# Mutating a nanobody against PqqD

The starting design is a 118-residue nanobody, modelled with its CDR2 and CDR3 loops against PqqD, an actinomycete peptide chaperone of pyrroloquinoline quinone biosynthesis. All structures and binding effects described here are computed, not observed in experiments.

Target sequence: MERPVLGRGVRLIYDKTRQTHVVLHPEGVLVPNRTAVSVLELCDGVTTVPGIAEALGATYAGVREEEVGAVLARLAENGVVRWT

Starting nanobody: QVQLQESGGGLVQAGGSLRLSCAASGTILSLWTVGWYRQAPGKERELVAGIYPSGVTRYADSVKSRFTISRDNAKNTVYLQMNSLKPEDTAVYYCAAKENPSSPRTYWGQGTQVTVSS

A model of the two together, with the target as the first chain:
């Protein structure tokens, strides 16, 4: 199983002015939605996609591994996440 | 200057309970990823439980349903409630915090000893 990590030069930080987390990457700043933030928090290079879905499912209803995978795939296409 | 201070360790009989506390200064723990780790003699340090800014929690398989991580934002403190303790839970327990998943810096507390007697 693949283990996602933040892309090279990518950071997830809390922005006090916006009162939300933002993604800093070499091309600029993105403001992710709450679902993306929750997924990105778990992109530590050691947690598998099923593990991320399990952790999210413990807190949120209706979490499916395939939907988490789709979010991660889109994030990877944009260079926000990479696979290890 | 981020500092973490663990407390609440001690000697307890098997089947008993303890609550560990991790109080922080120099940061707001609810905005950081916080974990409890443990290290038994001769073993590598392992993650026991984690809590993320979103409130998502996770646990090692060996402690699921017995341990609960929580936080009290007003006290800037993260807790580990440990129930149904077993001798194999004996270890030094560490609080660790990092600003985000890619942060190069993890801040560690000094550790608190938990000893579970049979």
């Amino acid at each position: 199983m693949e283990r996602p990590v933040l892309g090279r030069g990518v950071r997830l930080i809390y922005d006090k002015t916006r009162q939300t987390h933002v993604v800093l990457h070499p091309e600029g700043v993105l403001v992710p939605n709450r679902t993306a933030v929750s997924v990105l928090e778990l992109c530590d290079g050691v947690t598998t996609v099923p593990g991320i879905a399990e952790a999210l499912g413990a807190t949120y209803a209706g979490v499916r591994e395939e939907e988490v995978g789709a979010v991660l795939a889109r994030l990877a296409e944009n260079g926000v996440v990479r696979w290890t | 200057q981020v500092q973490l201070q663990e407390s609440g360790g001690g000697l307890v009989q098997a089947g008993g309970s303890l609550r560990l506390s991790c109080a922080a200064s120099g940061t707001i723990l609810s905005l950081w990823t916080v974990g409890w780790y443990r290290q038994a003699p001769g073993k590598e340090r392992e993650l026991v439980a984690g809590i993320y800014p979103s409130g998502v929690t996770r646990y090692a398989d060996s402690v699921k349903s017995r341990f609960t991580i929580s936080r009290d934002n007003a006290k800037n403190t993260v807790y580990l409630q440990m129930n149904s303790l077993k001798p194999e839970d004996t270890a030094v327990y560490y609080c660790a915090a990092k600003e985000n998943p890619s942060s190069p810096r993890t801040y560690w507390g000094q550790g608190t000893q938990v000893t579970v007697s049979s």

Residues are numbered sequentially along each chain, not by an antibody scheme.

In CDR2, Y52, P53 and S54 gather around the target's helical E41, with S54 hydrogen-bonding to it. V56 rests against target A55, T59 and Y60, and R58 hydrogen-bonds to target T47. In CDR3, P101 meets target L6, E41, C43 and D44, while S102 also touches L6. Elsewhere, L31 of CDR1 leans on target Y14, and the nanobody's E99 and K64 form salt bridges with target R11 and E54, respectively.

Each variant is built on, and compared with, the best design so far, called the working design. Mutations always refer to the nanobody.

## Y52R/S102K

What does positive charge do in CDR2 and CDR3 together? Y52R/S102K is predicted to diminish binding, and the variant has no reliable placement on the target. Y52 lies against target E41 and L42, and S102 against target L6. Long, charged side chains may suit these leucines poorly, though either mutation could be responsible.

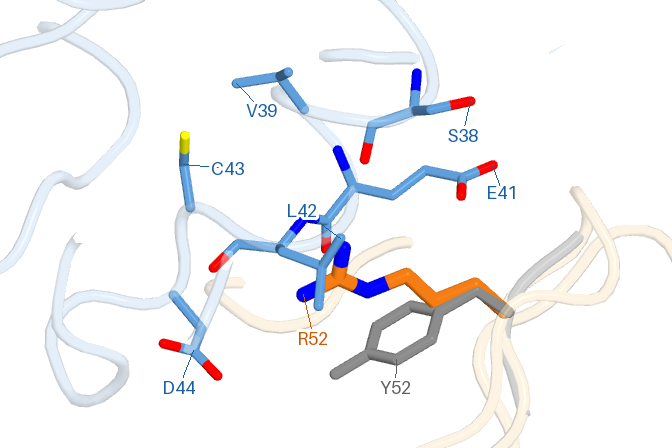
Y52R is overlaid on the earlier pose near target E41 and L42, with the old side chain gray, the new one orange and target residues blue. Only one of the repeated predictions is pictured each time, with dashes for its possible hydrogen bonds; the text counts only contacts that most of the models share.

## S54R/S102M

Can two serines give way to longer residues? S54R/S102M is predicted to bind worse, and its position is uncertain. Arginine could in principle pair with target E41, but probably cannot reproduce the short-range hydrogen bonds of S54. Methionine also adds bulk beside target L6, so the cause is not isolated.

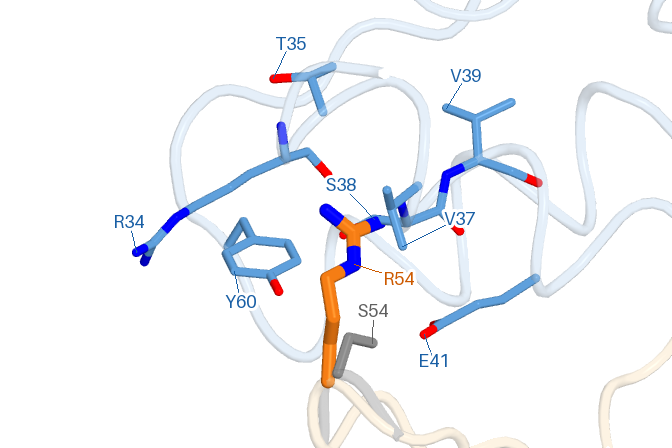
S54R is overlaid on the earlier pose near target S38, E41 and Y60.

## P104R

How does an arginine late in CDR3 fare? P104R is predicted to be harmless, with no real gain. Neither proline nor arginine keeps a steady contact with the target here, which probably explains the tolerance. The working design stays as it is.

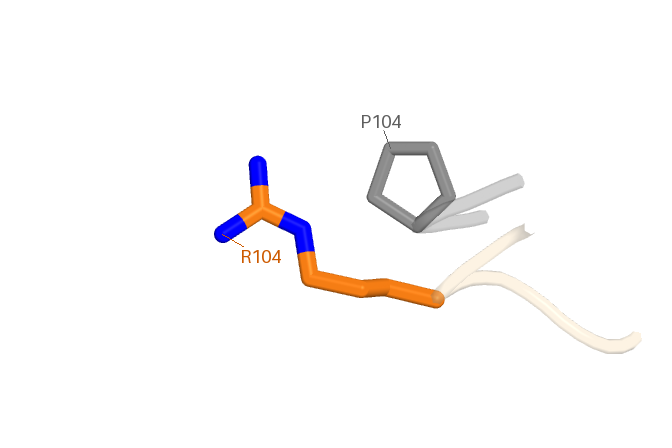
P104R is shown with no target residue close enough to draw.

## G55P

What happens when the CDR2 backbone is stiffened? G55P is computed to be unfavorable, leaving no dependable model of the complex. G55 only grazes target T59. Glycine allows backbone angles that proline cannot adopt, so the mutation may distort the turn that positions S54 and V56.

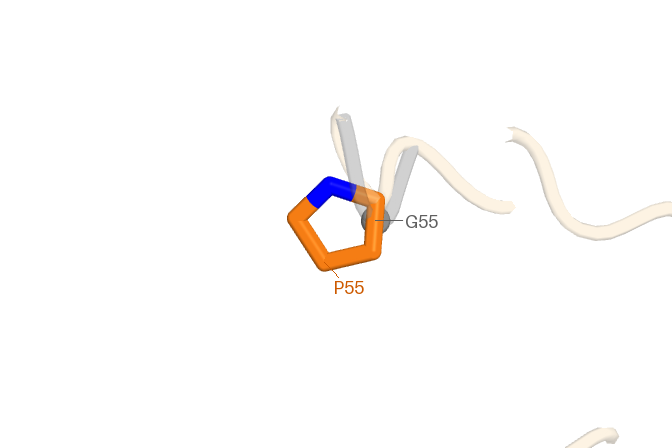
G55P is shown without any target residue in drawing range.

## L31S/P53R/V56Q

Can polar residues stand in for three nonpolar ones? L31S/P53R/V56Q is predicted to be harmful, and the nanobody no longer settles into a clear position. In the working design, L31 meets target Y14, P53 meets H21 and E41, and V56 meets A55, T59 and Y60. Giving up so much nonpolar surface is a plausible cause, but the individual shares are unknown.

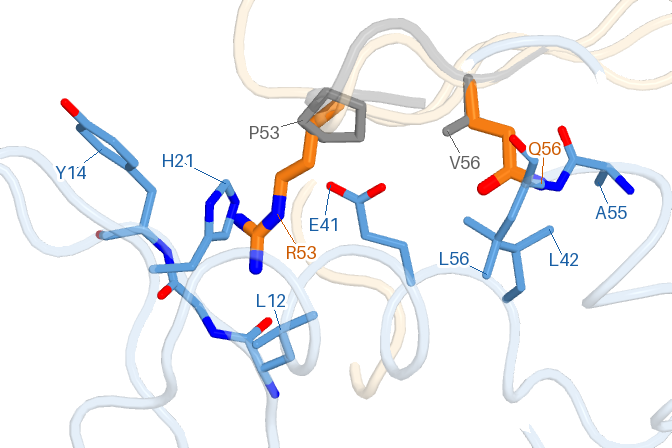
V56Q and P53R are overlaid on the earlier pose near target H21, E41, A55 and L56.

## T57D/P101Y

What comes of an acid in CDR2 and an aromatic ring in CDR3? T57D/P101Y is predicted to bind worse, with no trustworthy pose. T57 brushes target A55 and T59, while P101 nestles among target L6, E41, C43 and D44. Tyrosine may be too large for that site, or aspartate unwelcome on an already acidic face.

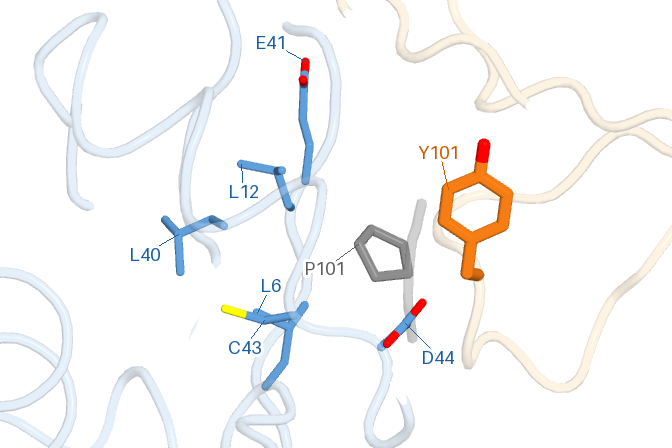
P101Y is overlaid on the earlier pose among target L6, E41, C43 and D44.

## N100V

Does position 100 take a branched, nonpolar residue? N100V is predicted to diminish binding, and the docking becomes uncertain. N100 makes only glancing contact with target R11 and L12, so the contacts do not explain the result. Valine's narrower backbone preferences may alter the shape of CDR3.

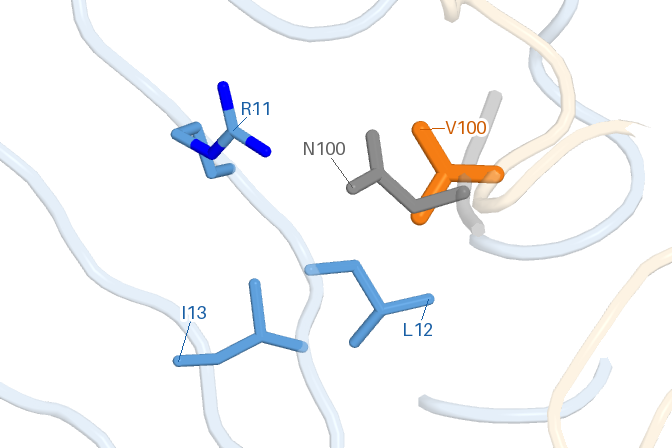
N100V is shown beside target R11, L12 and I13.

## T33I/T57K

What if two threonines become isoleucine and lysine? T33I/T57K is predicted to boost binding and becomes the working design. I33 in CDR1 lightly touches target E41, where threonine had no steady contact. K57 makes a backbone hydrogen bond to target T59, which T57 only brushed, while V56 loses its contact with T59. The new bond may help anchor CDR2, but neither mutation is tested alone.

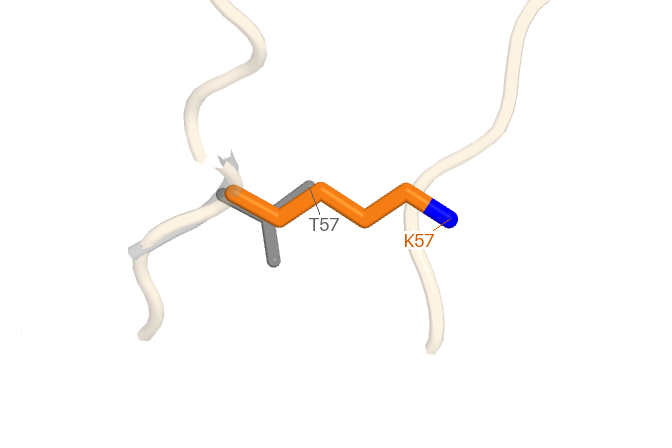
T57K is shown with no target residue near enough to include.

## V56L/R58V

How does CDR2 respond to leucine and valine? V56L/R58V is predicted to bind far worse, with no credible placement. In the working design, V56 touches target A55 and Y60. R58 lies along target L42 and A55, forms a salt bridge with D44 and hydrogen-bonds to T47. Valine has neither the reach nor the polar tip for that job, although leucine at 56 may contribute to the loss.

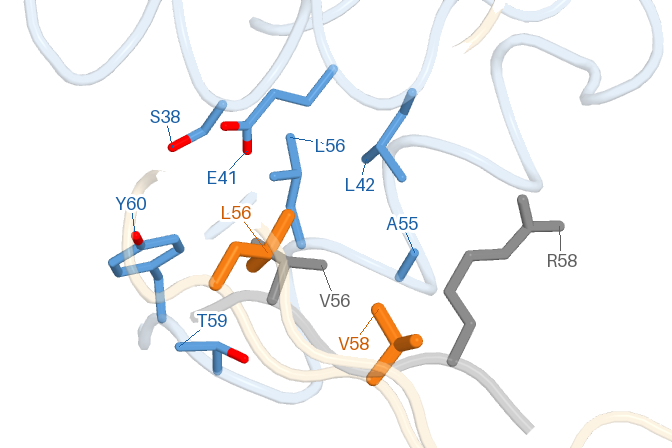
V56L and R58V are shown near target L42, A55, L56 and Y60.

## P101V

Can valine replace the proline at 101? P101V is computed to be favorable and is carried forward. In the working design, proline contacts target E41 and D44; valine keeps these and also reaches L6. Meanwhile, N100 loses contact with target L12, and S102 draws back from L6. A compact, branched side chain seems to fill this partly nonpolar site better, and removing the proline ring may let the loop adjust.

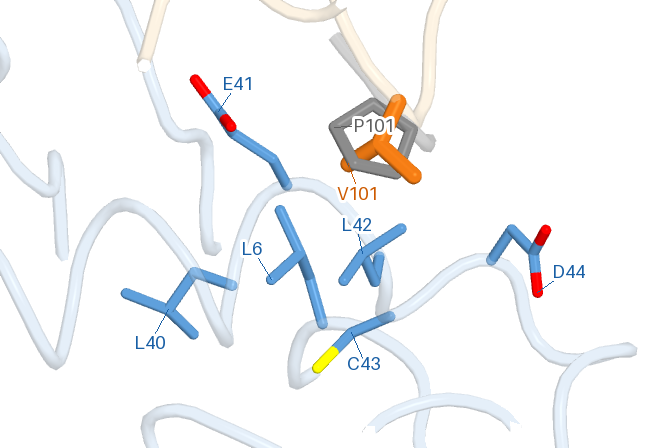
P101V is shown among target L6, E41, C43 and D44.

## Y52W/S54H/N100G

What do larger rings in CDR2 do alongside a glycine in CDR3? Y52W/S54H/N100G is predicted to diminish binding sharply. W52 keeps tyrosine's contacts with target E41 and L42 and adds a hydrogen bond to the E41 backbone. H54 still touches target S38 and E41 but lacks serine's hydrogen bonds. G100 grazes E41 instead of the target's R11 to I13 strand.

The neighbors shift too. P53 leaves target E41, V56 trades target L56 and Y60 for A55, and V101 gains contact with target L12 and a backbone hydrogen bond to E41. These gains apparently fail to offset the losses, among which the S54 bonds are a likely but unproven factor.

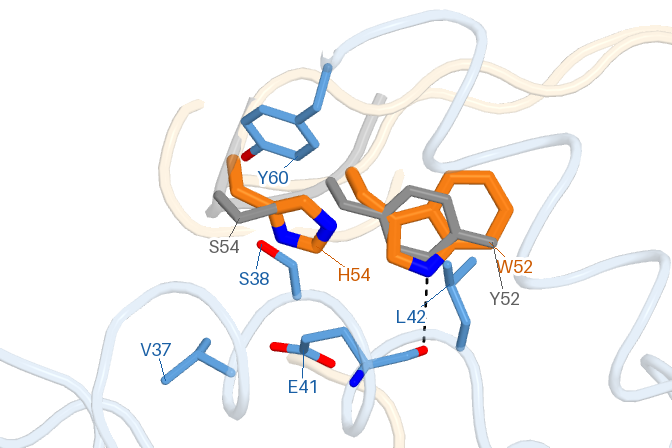
S54H and Y52W are shown beside target S38, E41 and L42.

## S30R/K57R/P104R

What is the effect of three arginines, one in each CDR? S30R/K57R/P104R is predicted to be helpful, and all three enter the working design. R57 keeps lysine's backbone hydrogen bond to target T59, while positions 30 and 104 have no steady contact before or after. P53 loses contact with target E41, and R58 with L42.

The contacts do not account for the gain. Extra positive charge may complement this acidic face from a distance, though P104R alone made no appreciable difference earlier.

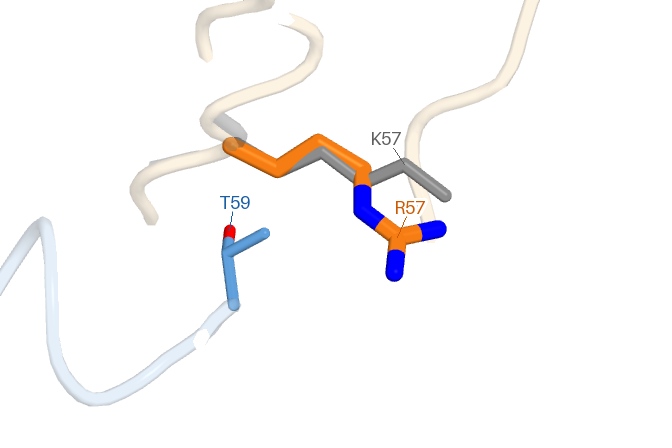
K57R is shown next to target T59.

## N100D

What does a negative charge do at position 100? N100D is predicted to leave binding about the same and is not kept. Asparagine skims target R11, L12 and I13, whereas aspartate forms a salt bridge with R11. The cost of stripping water from the charges may cancel the attraction. Unlike valine, aspartate preserves asparagine's shape, which may be why it is tolerated.

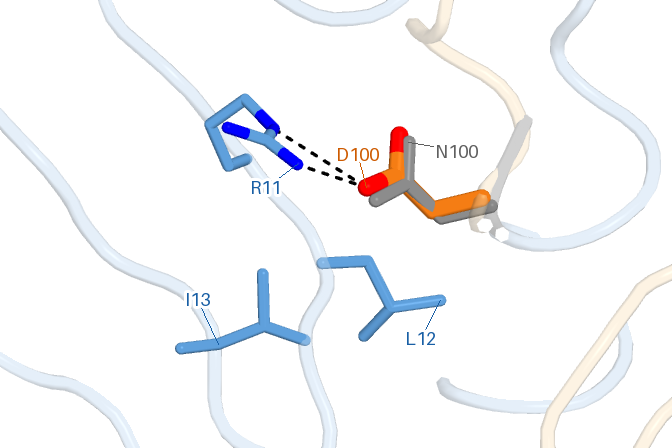
N100D is shown alongside target R11, L12 and I13.

## I33V/R58G/S102L

What follows from trimming two side chains and enlarging a third? I33V/R58G/S102L is computed to be strongly unfavorable, and no convincing complex emerges. I33 and S102 have only faint contacts, with target E41 and with target L6 and V10, respectively. Glycine removes the side chain with which R58 bonds to target T47 and touches A55. That is a plausible cause, though leucine may also crowd position 102.

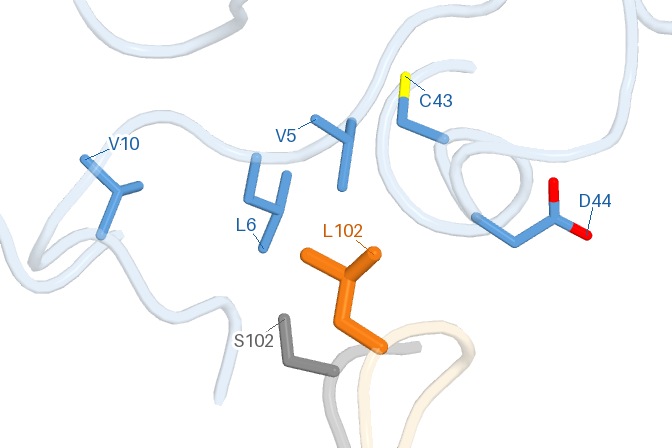
S102L is overlaid on the earlier pose near target L6, V10 and D44.

## L31I/S102I

How do isoleucines fare in CDR1 and CDR3? L31I/S102I is predicted to bind much worse. I31 retains leucine's contact with target Y14, I102 presses against target L6 where serine only skimmed it, and P53 gains contact with target H21. Nothing in these contacts explains the drop, although branching close to the backbone might strain either loop.

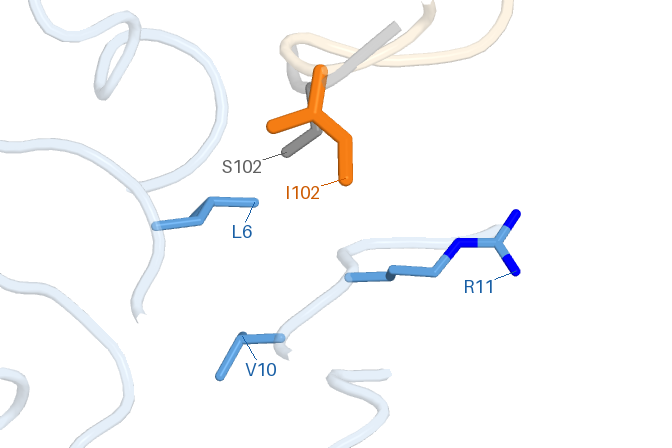
S102I is shown beside target L6, V10 and R11.

## V101R/S102Q

Can CDR3 carry two long, polar side chains? V101R/S102Q is predicted to be very harmful. R101 hydrogen-bonds to the backbone of target E41 and touches D44, but gives up valine's packing with L6, E41 and C43. Q102 meets target R11 instead of L6 and V10. Elsewhere, P53 gains target H21, and V56 gains S38 and L42. Losing the close fit at 101 may outweigh these additions, but the role of Q102 cannot be separated.

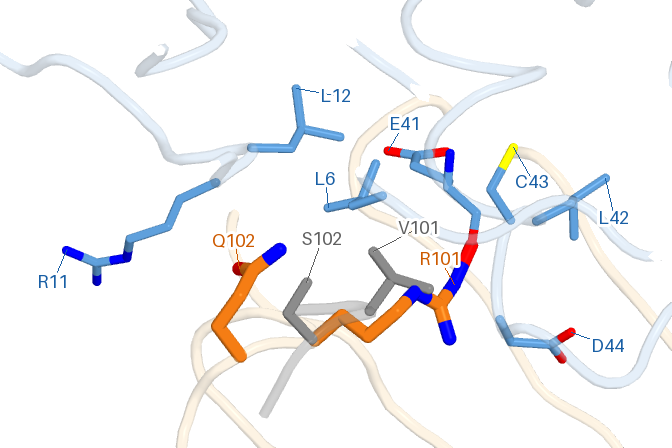
V101R and S102Q are shown near target L6, R11, E41 and D44.

## V56S/R58S

What do two serines do in CDR2? V56S/R58S is predicted to diminish binding greatly, and the nanobody's position becomes unreliable. V56 offers a nonpolar surface to target L56 and Y60, while R58 reaches target T47 and A55. Serine is probably too polar for the first role and too short for the second.

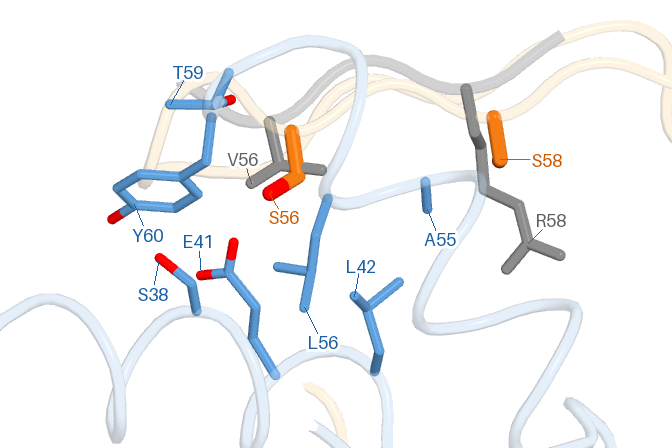
V56S and R58S are shown near target A55, L56 and Y60.

## S54N/G55F

Can the CDR2 turn hold larger residues? S54N/G55F is predicted to bind far worse, with no well-defined pose. Asparagine can form hydrogen bonds, but its extra length may spoil the geometry S54 has with target E41. Phenylalanine replaces a glycine that scarcely reaches target T59 and, like proline, may disturb the turn.

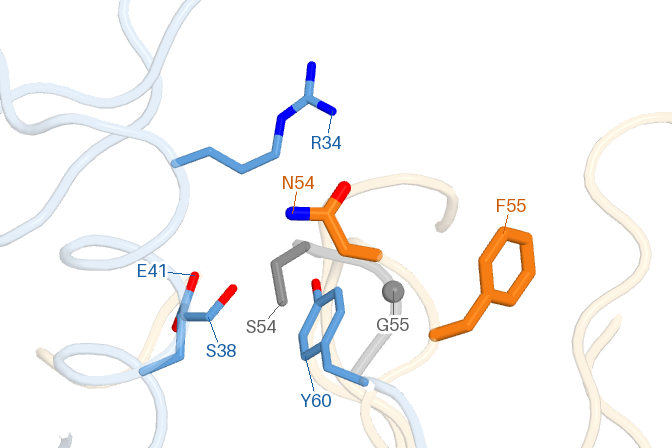
S54N and G55F are shown near target S38, E41 and Y60.

## What the predictions favor for PqqD

The best design overall carries S30R/T33I/T57R/P101V/P104R. It is predicted to bind far better than the starting nanobody, and its interface is modelled with confidence.

Final nanobody: QVQLQESGGGLVQAGGSLRLSCAASGTILRLWIVGWYRQAPGKERELVAGIYPSGVRRYADSVKSRFTISRDNAKNTVYLQMNSLKPEDTAVYYCAAKENVSSRRTYWGQGTQVTVSS

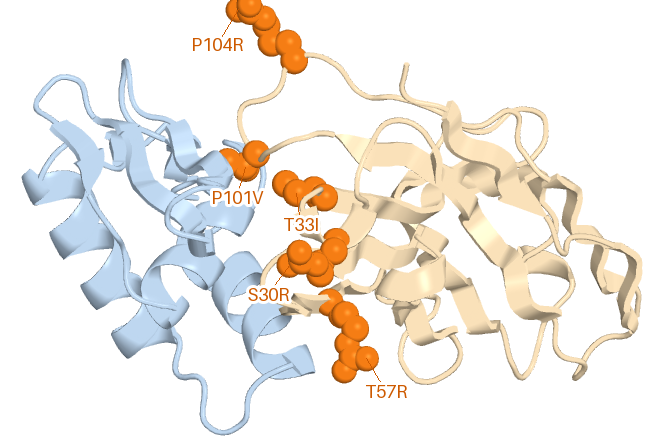
The final complex shows the target in pale blue, the nanobody in pale orange and the side chains that differ from the start as orange spheres.

The predictions favor a close fit around target E41 and L42: tyrosine at nanobody position 52, a small hydrogen-bonding serine at 54 and glycine at 55. They also favor nonpolar valine at 56 against target L56 and Y60, a basic residue at 57 making a backbone bond to T59, and arginine at 58 reaching T47. In CDR3, compact valine at 101 suits the site formed by target L6, E41, C43 and D44. At the edges, L31 covers target Y14, and K64 pairs with target E54 despite the like charge of the nanobody's nearby D61.

The changes to avoid appear to be shortening R58, enlarging S54 or S102, replacing G55, and putting a large residue at 101. Except for G55P, these come only in combination with other mutations, so individual blame remains uncertain. Added positive charge is tolerated away from the contact surface, but an extra salt bridge or nonpolar contact does not by itself guarantee better predicted binding.